Changing a nanobody against a Csx3 family protein

The target was a CRISPR-associated protein of the Csx3 family: MKEDVLFELEEKEKYTILSFRMEKNLVPSALYNLSPPNVNTRKGLILNGRGPIWLYAFLVHFYHPTPFLAVYDPRVGAVVIASHVPEFRPGDVLDIYLGEG

The starting binder was a nanobody (VHH): AVQLQASGGGFVQPGGSLRLSCAASGFTSGDPTSGWFRQAPGKEREFVSYINVSLDLTYYADSVKGRFTISRDNSKNTVYLQMNSLRAEDTATYYCAKSDRPRSIRHEEGVDYWGQGTQVTVSS

Predicted structure:
């Protein structure tokens, strides 16, 4: 299987970090064969990586069935995008430092 | 009604230590995010530190890293700020702050509840 996007999971006690990177410029047809890893759906998920806007949109949609989903921006923190639990709301910022992903 | 009682302020010489306490009552959810801000005369209130149990996070302003330690007791009703190696520029009124959610309170917009201040004065 050819891997255009490399994924790495880091399980924390309270949430999962899904990091991704690309060794080459990604083209949209890479989505045809993209198979993001399974995650623990009992924990919130933080996406960390550099990628095109449409890859981020795809991943956010793909991981919709997690309790909350955040996107890491190194200048802001982990920004909650979606939540199925009342503890988190879109726009909440979590101060989790993951570096320059 | 949620009430926050800050205590432990005082007068101390430079290089000294103080321990602030923030006791909370009336809180209906757990203790998601609790922290401290401070305000020196004539200055804007500034963030100091917070602790977030839900995500196992502590966070410190750059000016206090390595000198201040935030912690909580086992009951989760009281949050502490251990202040070591105090400097004159640490002189301020210290305010306890809490959020109903495990979100960041580095900025005041994330704060849901404020306590009364406790004065810390660092002088020779």
């Amino acid at each position: 299987m050819k891997e255009d996007v490399l994924f790495e999971l880091e399980e924390k006690e309270k949430y999962t970090i899904l990091s991704f990177r690309m060794e080459k410029n990604l083209v949209p047809s890479a989505l045809y064969n993209l198979s993001p890893p399974n995650v623990n759906t009992r924990k919130g998920l933080i996406l960390n990586g550099r990628g095109p806007i449409w890859l981020y949109a795809f991943l956010v949609h793909f991981y919709h069935p997690t309790p909350f989903l955040a996107v890491y921006d190194p200048r802001v923190g982990a920004v909650v995008i979606a939540s199925h639990v009342p503890e988190f709301r879109p726009g909440d910022v979590l101060d989790i430092y993951l570096g320059e992903g | 009604a949620v009430q926050l009682q800050a205590s432990g302020g005082g007068f101390v010489q430079p290089g000294g230590s103080l321990r602030l306490s923030c006791a909370a009552s009336g809180f209906t959810s757990g203790d998601p995010t609790s922290g401290w801000f401070r305000q020196a005369p004539g200055k804007e209130r500034e963030f100091v530190s917070y602790i977030n149990v839900s995500l196992d996070l502590t966070y410190y302003a750059d000016s206090v890293k390595g000198r201040f330690t935030i912690s909580r007791d086992n009951s989760k009703n009281t949050v502490y700020l251990q202040m070591n190696s105090l400097r004159a520029e640490d002189t301020a009124t210290y305010y306890c702050a809490k959020s109903d959610r495990p979100r960041s309170i580095r900025h005041e917009e994330g704060v849901d509840y404020w306590g009364q201040g406790t004065q810390v004065t660092v002088s020779s």

The site on the target comprised strand residues F68 and G91 to L94, along with loop residues K14, Y15, P86 to R89, D95 and I96. Numbering ran sequentially along each chain, not by an antibody scheme. Every structure and outcome here was predicted, and none came from a binding experiment.

Each candidate carried one or more changes to the incumbent, the best design so far, in the binding loops CDR1, CDR2 and CDR3. The first incumbent was the starting nanobody, which the model could not place reliably on the target.

The first candidate combined D31I in CDR1 with R103N and S104K in CDR3, and its predicted binding was weaker. It removed a negative charge and shifted a positive one along CDR3, but neither design had a dependable pose, so contacts could not explain the loss.

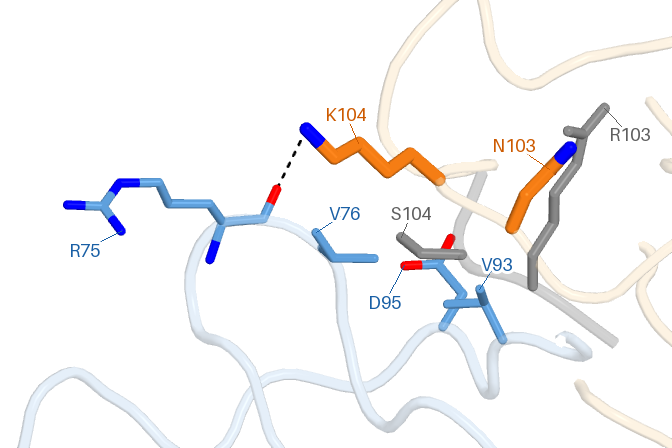
R103N and S104K near target R75, V76, V93 and D95, with the old binder laid onto the new pose (old side chains gray, new ones orange, target residues blue). Only one of the repeated predictions is pictured each time, with dashes for its possible hydrogen bonds; the description keeps to bonds found in a majority of the models.

Pairing G30S with D31I in CDR1 left predicted binding about the same. Replacing a flexible glycine and trading an acid for a hydrophobic side chain did not settle where the nanobody sat, and neither change was kept.

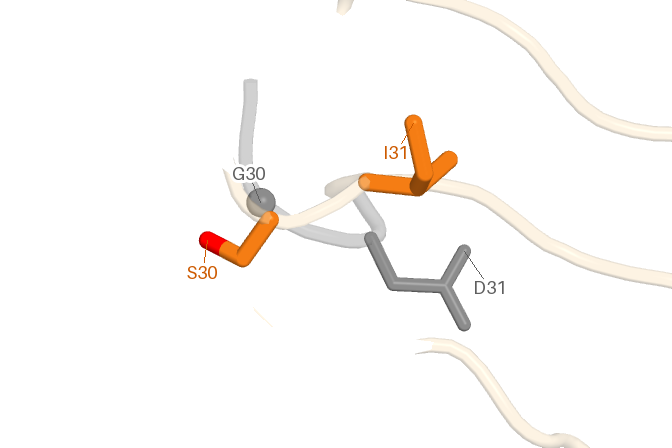
G30S and D31I, with no target residue near enough to draw.

With D56G in CDR2 and R103N in CDR3, the nanobody was less likely to bind, by the model. Each change removed a charge, but the placement remained uncertain and neither could be singled out.

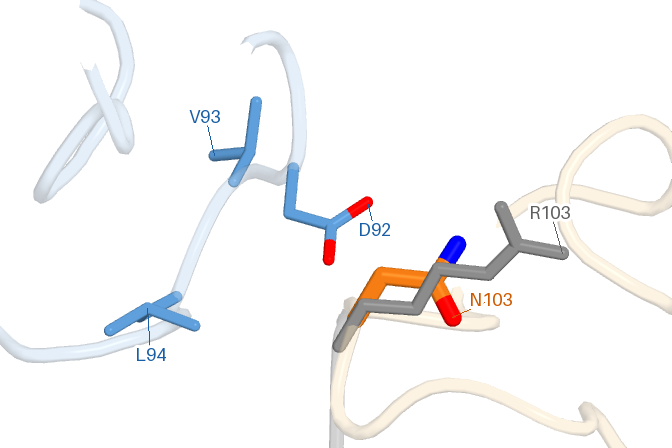
R103N beside target D92, V93 and L94.

Three CDR2 changes, Y50H, V53W and L57N, gave a predicted loss. They shrank one aromatic ring, introduced a bulky one and made a hydrophobic position polar. No trustworthy interface showed which of these mattered.

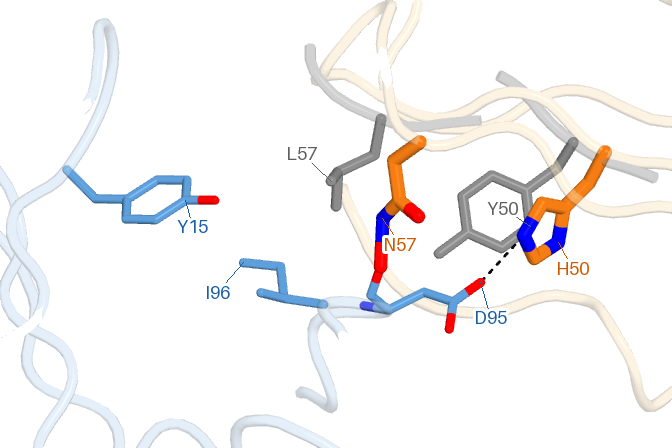
L57N and Y50H with target Y15, D95 and I96.

S104K alone, in CDR3, weakened predicted binding. A long, positively charged side chain evidently suited this background less well than serine, although no reliable contacts showed why. The starting nanobody remained the incumbent.

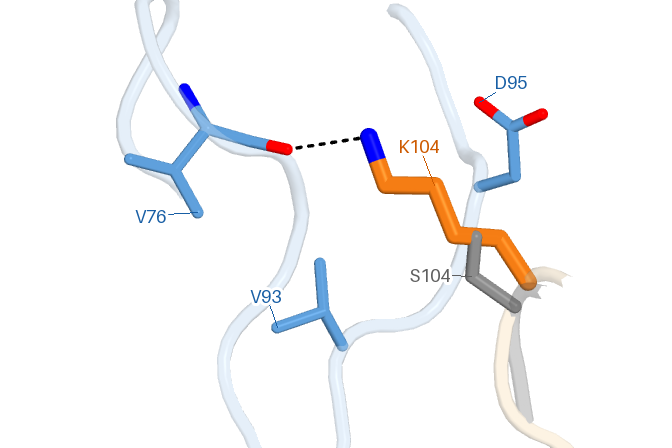
S104K near target V76, V93 and D95.

The next candidate joined S54A in CDR2 to R103N and H107R in CDR3, and predicted binding was stronger. The model now placed the nanobody with confidence. Binder A54 rested against target F88, a methyl group meeting an aromatic ring, while binder N103 hydrogen-bonded to the backbone of target V93. An asparagine amide is a natural partner for the exposed backbone of a strand. Binder R107 made no lasting contact. Since R103N had also appeared in two losing candidates, the credit belonged to the combination, which became the incumbent.

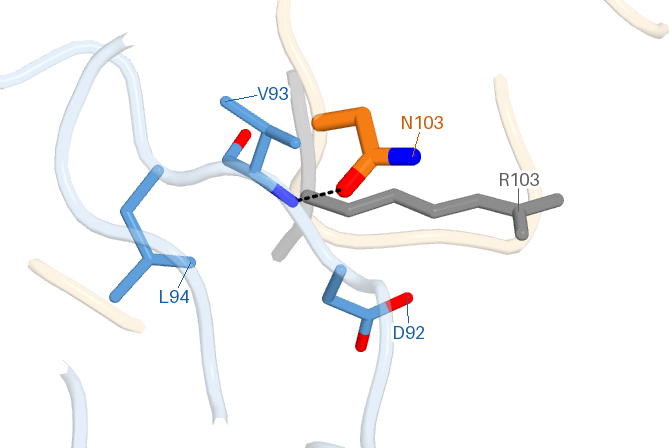
R103N with target D92, V93 and L94.

G30S and D31I returned alongside S99K in CDR3, for a predicted gain. None of these positions touched the target consistently before or after, so contacts left the gain unexplained. The CDR1 pair had been neutral earlier, but in a different background, so this did not isolate S99K. All three were carried forward.

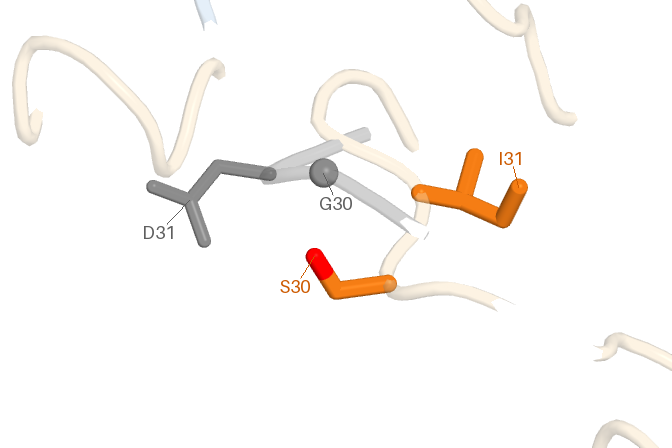
D31I and G30S, with the old binder laid onto the new pose and no target residue close enough to draw.

S104R in CDR3 made the nanobody far less likely to bind, by the model. Binder S104 had lain against target D95 and hydrogen-bonded to it; with arginine, the whole pose became uncertain. A nearby acid was thus no guarantee that a positive charge would help, perhaps because the large guanidinium group did not fit there.

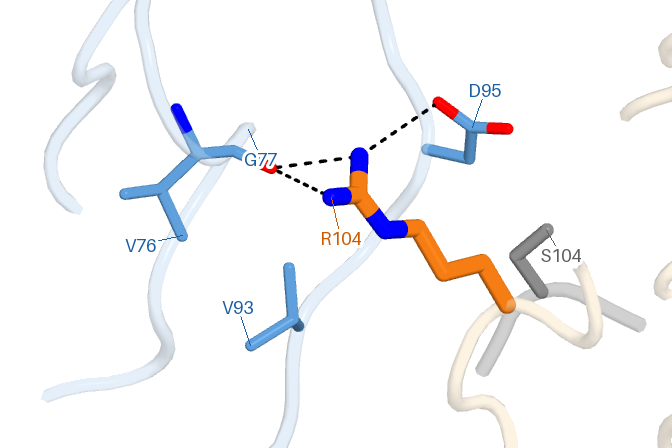
S104R near target V76, G77, V93 and D95.

L55V and Y59H in CDR2, together with R106Y in CDR3, produced a large predicted loss. Binder L55 had nestled among target Y15, F68, F88 and L94. Binder Y59 had leaned on target D95 and hydrogen-bonded to its backbone, while binder R106 formed a salt bridge with its side chain. The candidate had no reliable placement. Valine and histidine have shorter reach, and tyrosine lacks arginine's charge, so any of the three could have contributed.

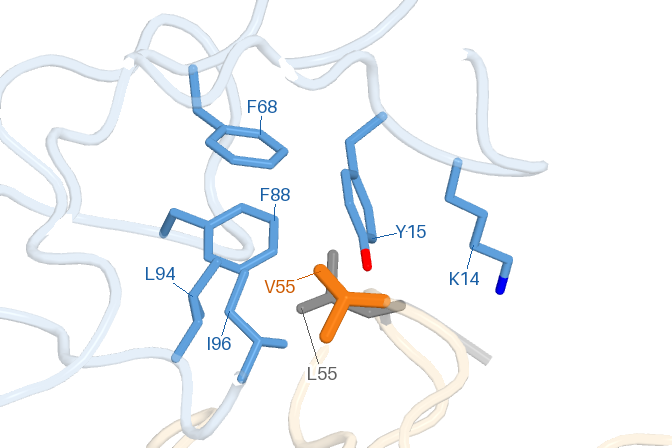
L55V among target K14, Y15, F68, F88, L94 and I96.

G110D in CDR3 strengthened predicted binding and was kept. Neither glycine nor aspartate held a steady contact with the target, and the hydrogen bond from binder S104 to target D95 disappeared. The contacts did not account for the gain; an effect on loop shape was one possibility.

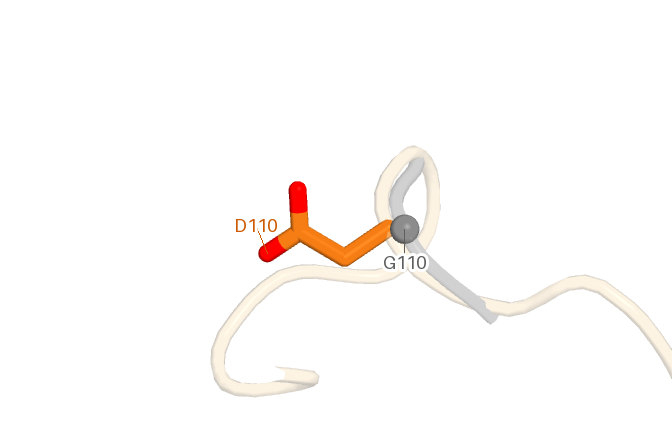
G110D, with no target residue within drawing distance.

A candidate carrying V53L in CDR2 and S104K and I105L in CDR3 was more likely to bind, by the model. Binder K104 lay against target D95 as serine had, without a salt bridge, and binder positions 53 and 105 still had no stable contact. Elsewhere, binder D56 gained a salt bridge with target K14, and binder L57 settled against target Y15, suggesting that CDR2 sat better. S104K alone had been a predicted loss in the starting nanobody, so either its effect depended on context or its companions outweighed it. All three entered the incumbent.

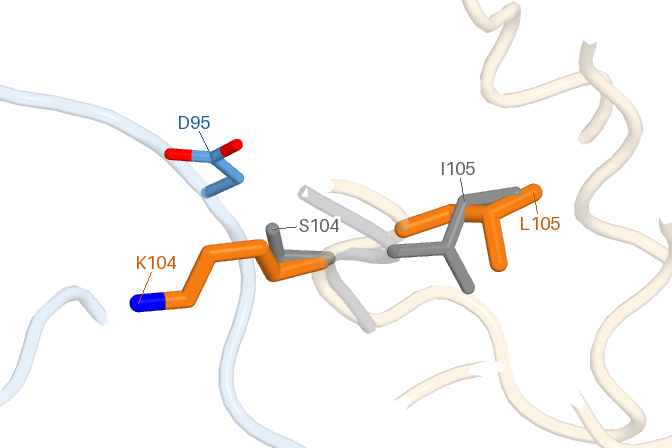
S104K and I105L beside target D95.

Predicted binding was far weaker with Y50F in CDR2 plus K104Q and R106K in CDR3. All three old side chains had met target D95: binder Y50 through a hydrogen bond and packing, K104 through packing, and R106 through a salt bridge. Afterwards the model could not settle on a pose. The changes looked conservative, but they removed a hydroxyl, a charge and a guanidinium group around one aspartate, plausibly dismantling its polar network.

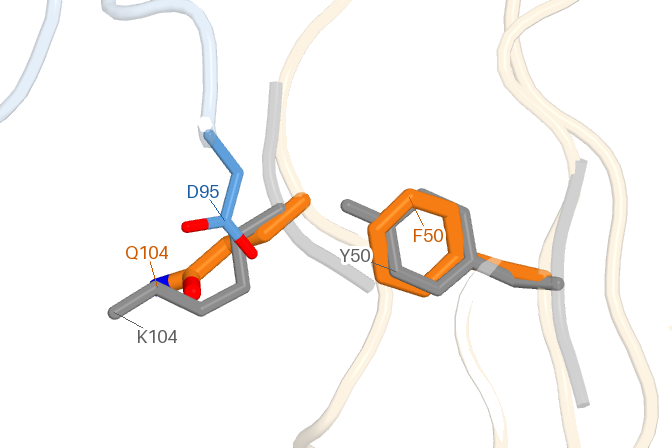
K104Q and Y50F with target D95.

P32G and T33N in CDR1 brought a predicted gain and were carried forward. Neither position engaged the target steadily in either design. However, their binder neighbours S30 and I31 now lay against target E87, with S30 also hydrogen-bonding to it, while binder L55 lost touch with target L94. Exchanging rigid proline for glycine may have let the loop reach the target, though the two changes were never separated.

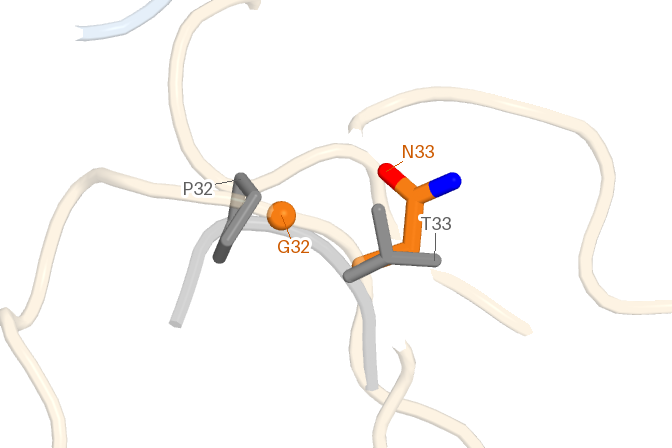
P32G and T33N, with no target residue close enough to show.

R101I in CDR3 left predicted binding weaker. Binder R101 had formed a salt bridge with target D92 while lying against the like-charged target R89. Isoleucine only grazed those two residues. Relief from any repulsion apparently did not repay the lost salt bridge and packing.

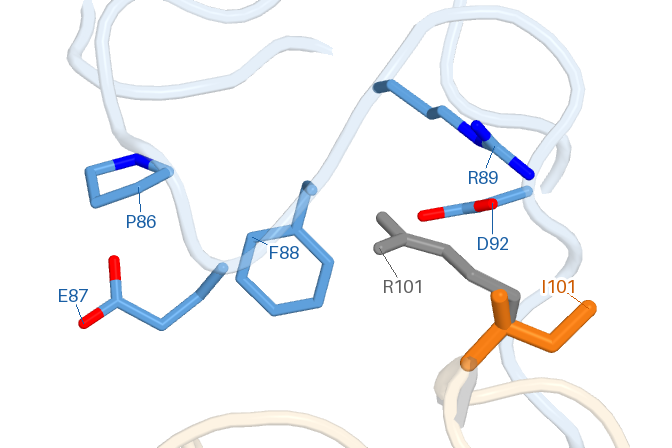
R101I near target P86, E87, F88, R89 and D92.

The single CDR2 change Y59L caused a large predicted loss. Leucine still touched target D95 but could not make tyrosine's hydrogen bond to its backbone, and binder N103 no longer rested against target V93. This isolated position 59 and suggested that it needed a hydroxyl held out on a long, rigid ring, which the earlier histidine had also lacked.

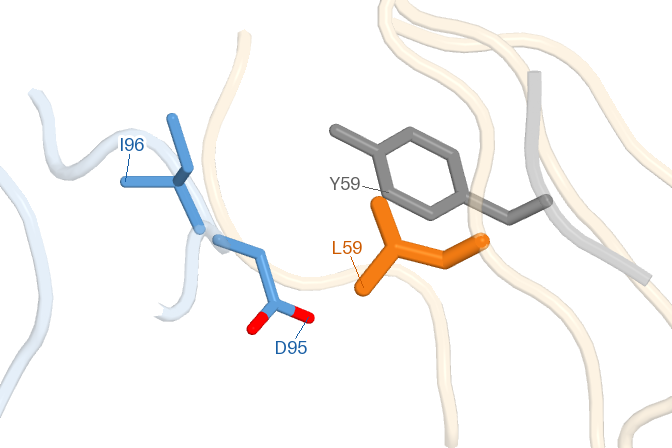
Y59L beside target D95 and I96.

Combining S30N in CDR1 with R101W in CDR3 made the nanobody much less likely to bind, by the model. Binder N30 scarcely reached target E87, losing serine's hydrogen bond. Binder W101 spread over target F88, R89 and D92 but offered no salt bridge. Elsewhere, binder L55 exchanged target Y15 for L94, binder L57 left target I96, and binder P102 left target L94. New hydrogen bonds joined the backbones of binder P102 and target V93, and linked binder K104 to the backbone of target V76. These additions seemed a poor trade for the original contacts, although neither change could be blamed alone.

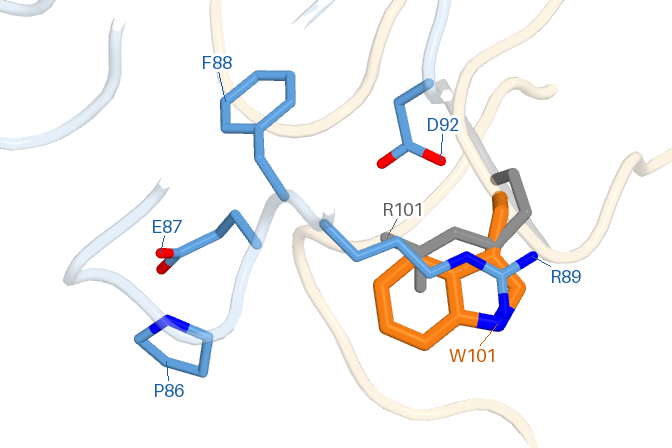
R101W with target P86, E87, F88, R89 and D92.

S30R in CDR1, with A54T and Y59F in CDR2, resulted in a predicted loss. Binder R30 only brushed target E87 despite their opposite charges, and serine's hydrogen bond was gone. Binder T54 met target E87 and F88 as alanine had. Binder F59 lay against target D95 and I96 without the backbone hydrogen bond, and binder L55 again swapped target Y15 for L94. The missing hydrogen bonds were a plausible cause. The loss was milder than with Y59L, hinting that the ring itself had value, but the accompanying changes blurred that comparison.

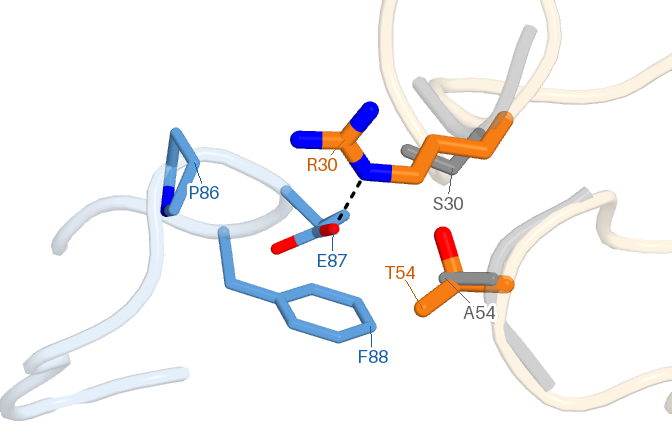
A54T and S30R near target P86, E87 and F88.

The best design overall was the incumbent established by P32G and T33N: AVQLQASGGGFVQPGGSLRLSCAASGFTSSIGNSGWFRQAPGKEREFVSYINLALDLTYYADSVKGRFTISRDNSKNTVYLQMNSLRAEDTATYYCAKKDRPNKLRREEDVDYWGQGTQVTVSS

It carried G30S, D31I, P32G, T33N, V53L, S54A, S99K, R103N, S104K, I105L, H107R and G110D. Its predicted binding was far stronger than that of the starting nanobody, and its interface was modelled with confidence.

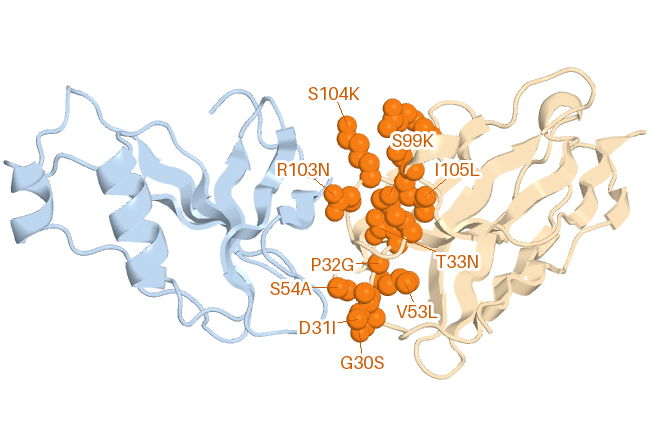
The whole final complex, with the target pale blue, the binder pale orange and side chains that differ from the start as orange spheres.

Taken together, the predictions favored a binder that surrounded target D95 with polar partners: hydrogen-bonding tyrosines at binder positions 50 and 59 and a salt-bridging arginine at 106, with K104 alongside. They also favored arginine at binder position 101 for target D92. Single changes supported Y59 and R101 directly, whereas the case for the others rested on grouped changes and modelled contacts.

The favored interface covered target Y15, F68, F88 and I96 with the nonpolar binder residues A54, L55 and L57, while binder P102 lay over target F88, D92 and L94. Short polar side chains completed it: binder S30 at target E87, with binder I31 beside it, binder D56 at target K14, and binder N103 at the backbone of target V93.

The predictions disfavored removing the hydroxyls or the arginine around target D95, placing hydrophobic residues at binder position 101, and putting arginine at binder position 104. Candidates with larger side chains at binder position 30 also lost, always in company with other changes. Several predicted gains came from positions with no steady target contact, so the loop residues surrounding the interface mattered as well.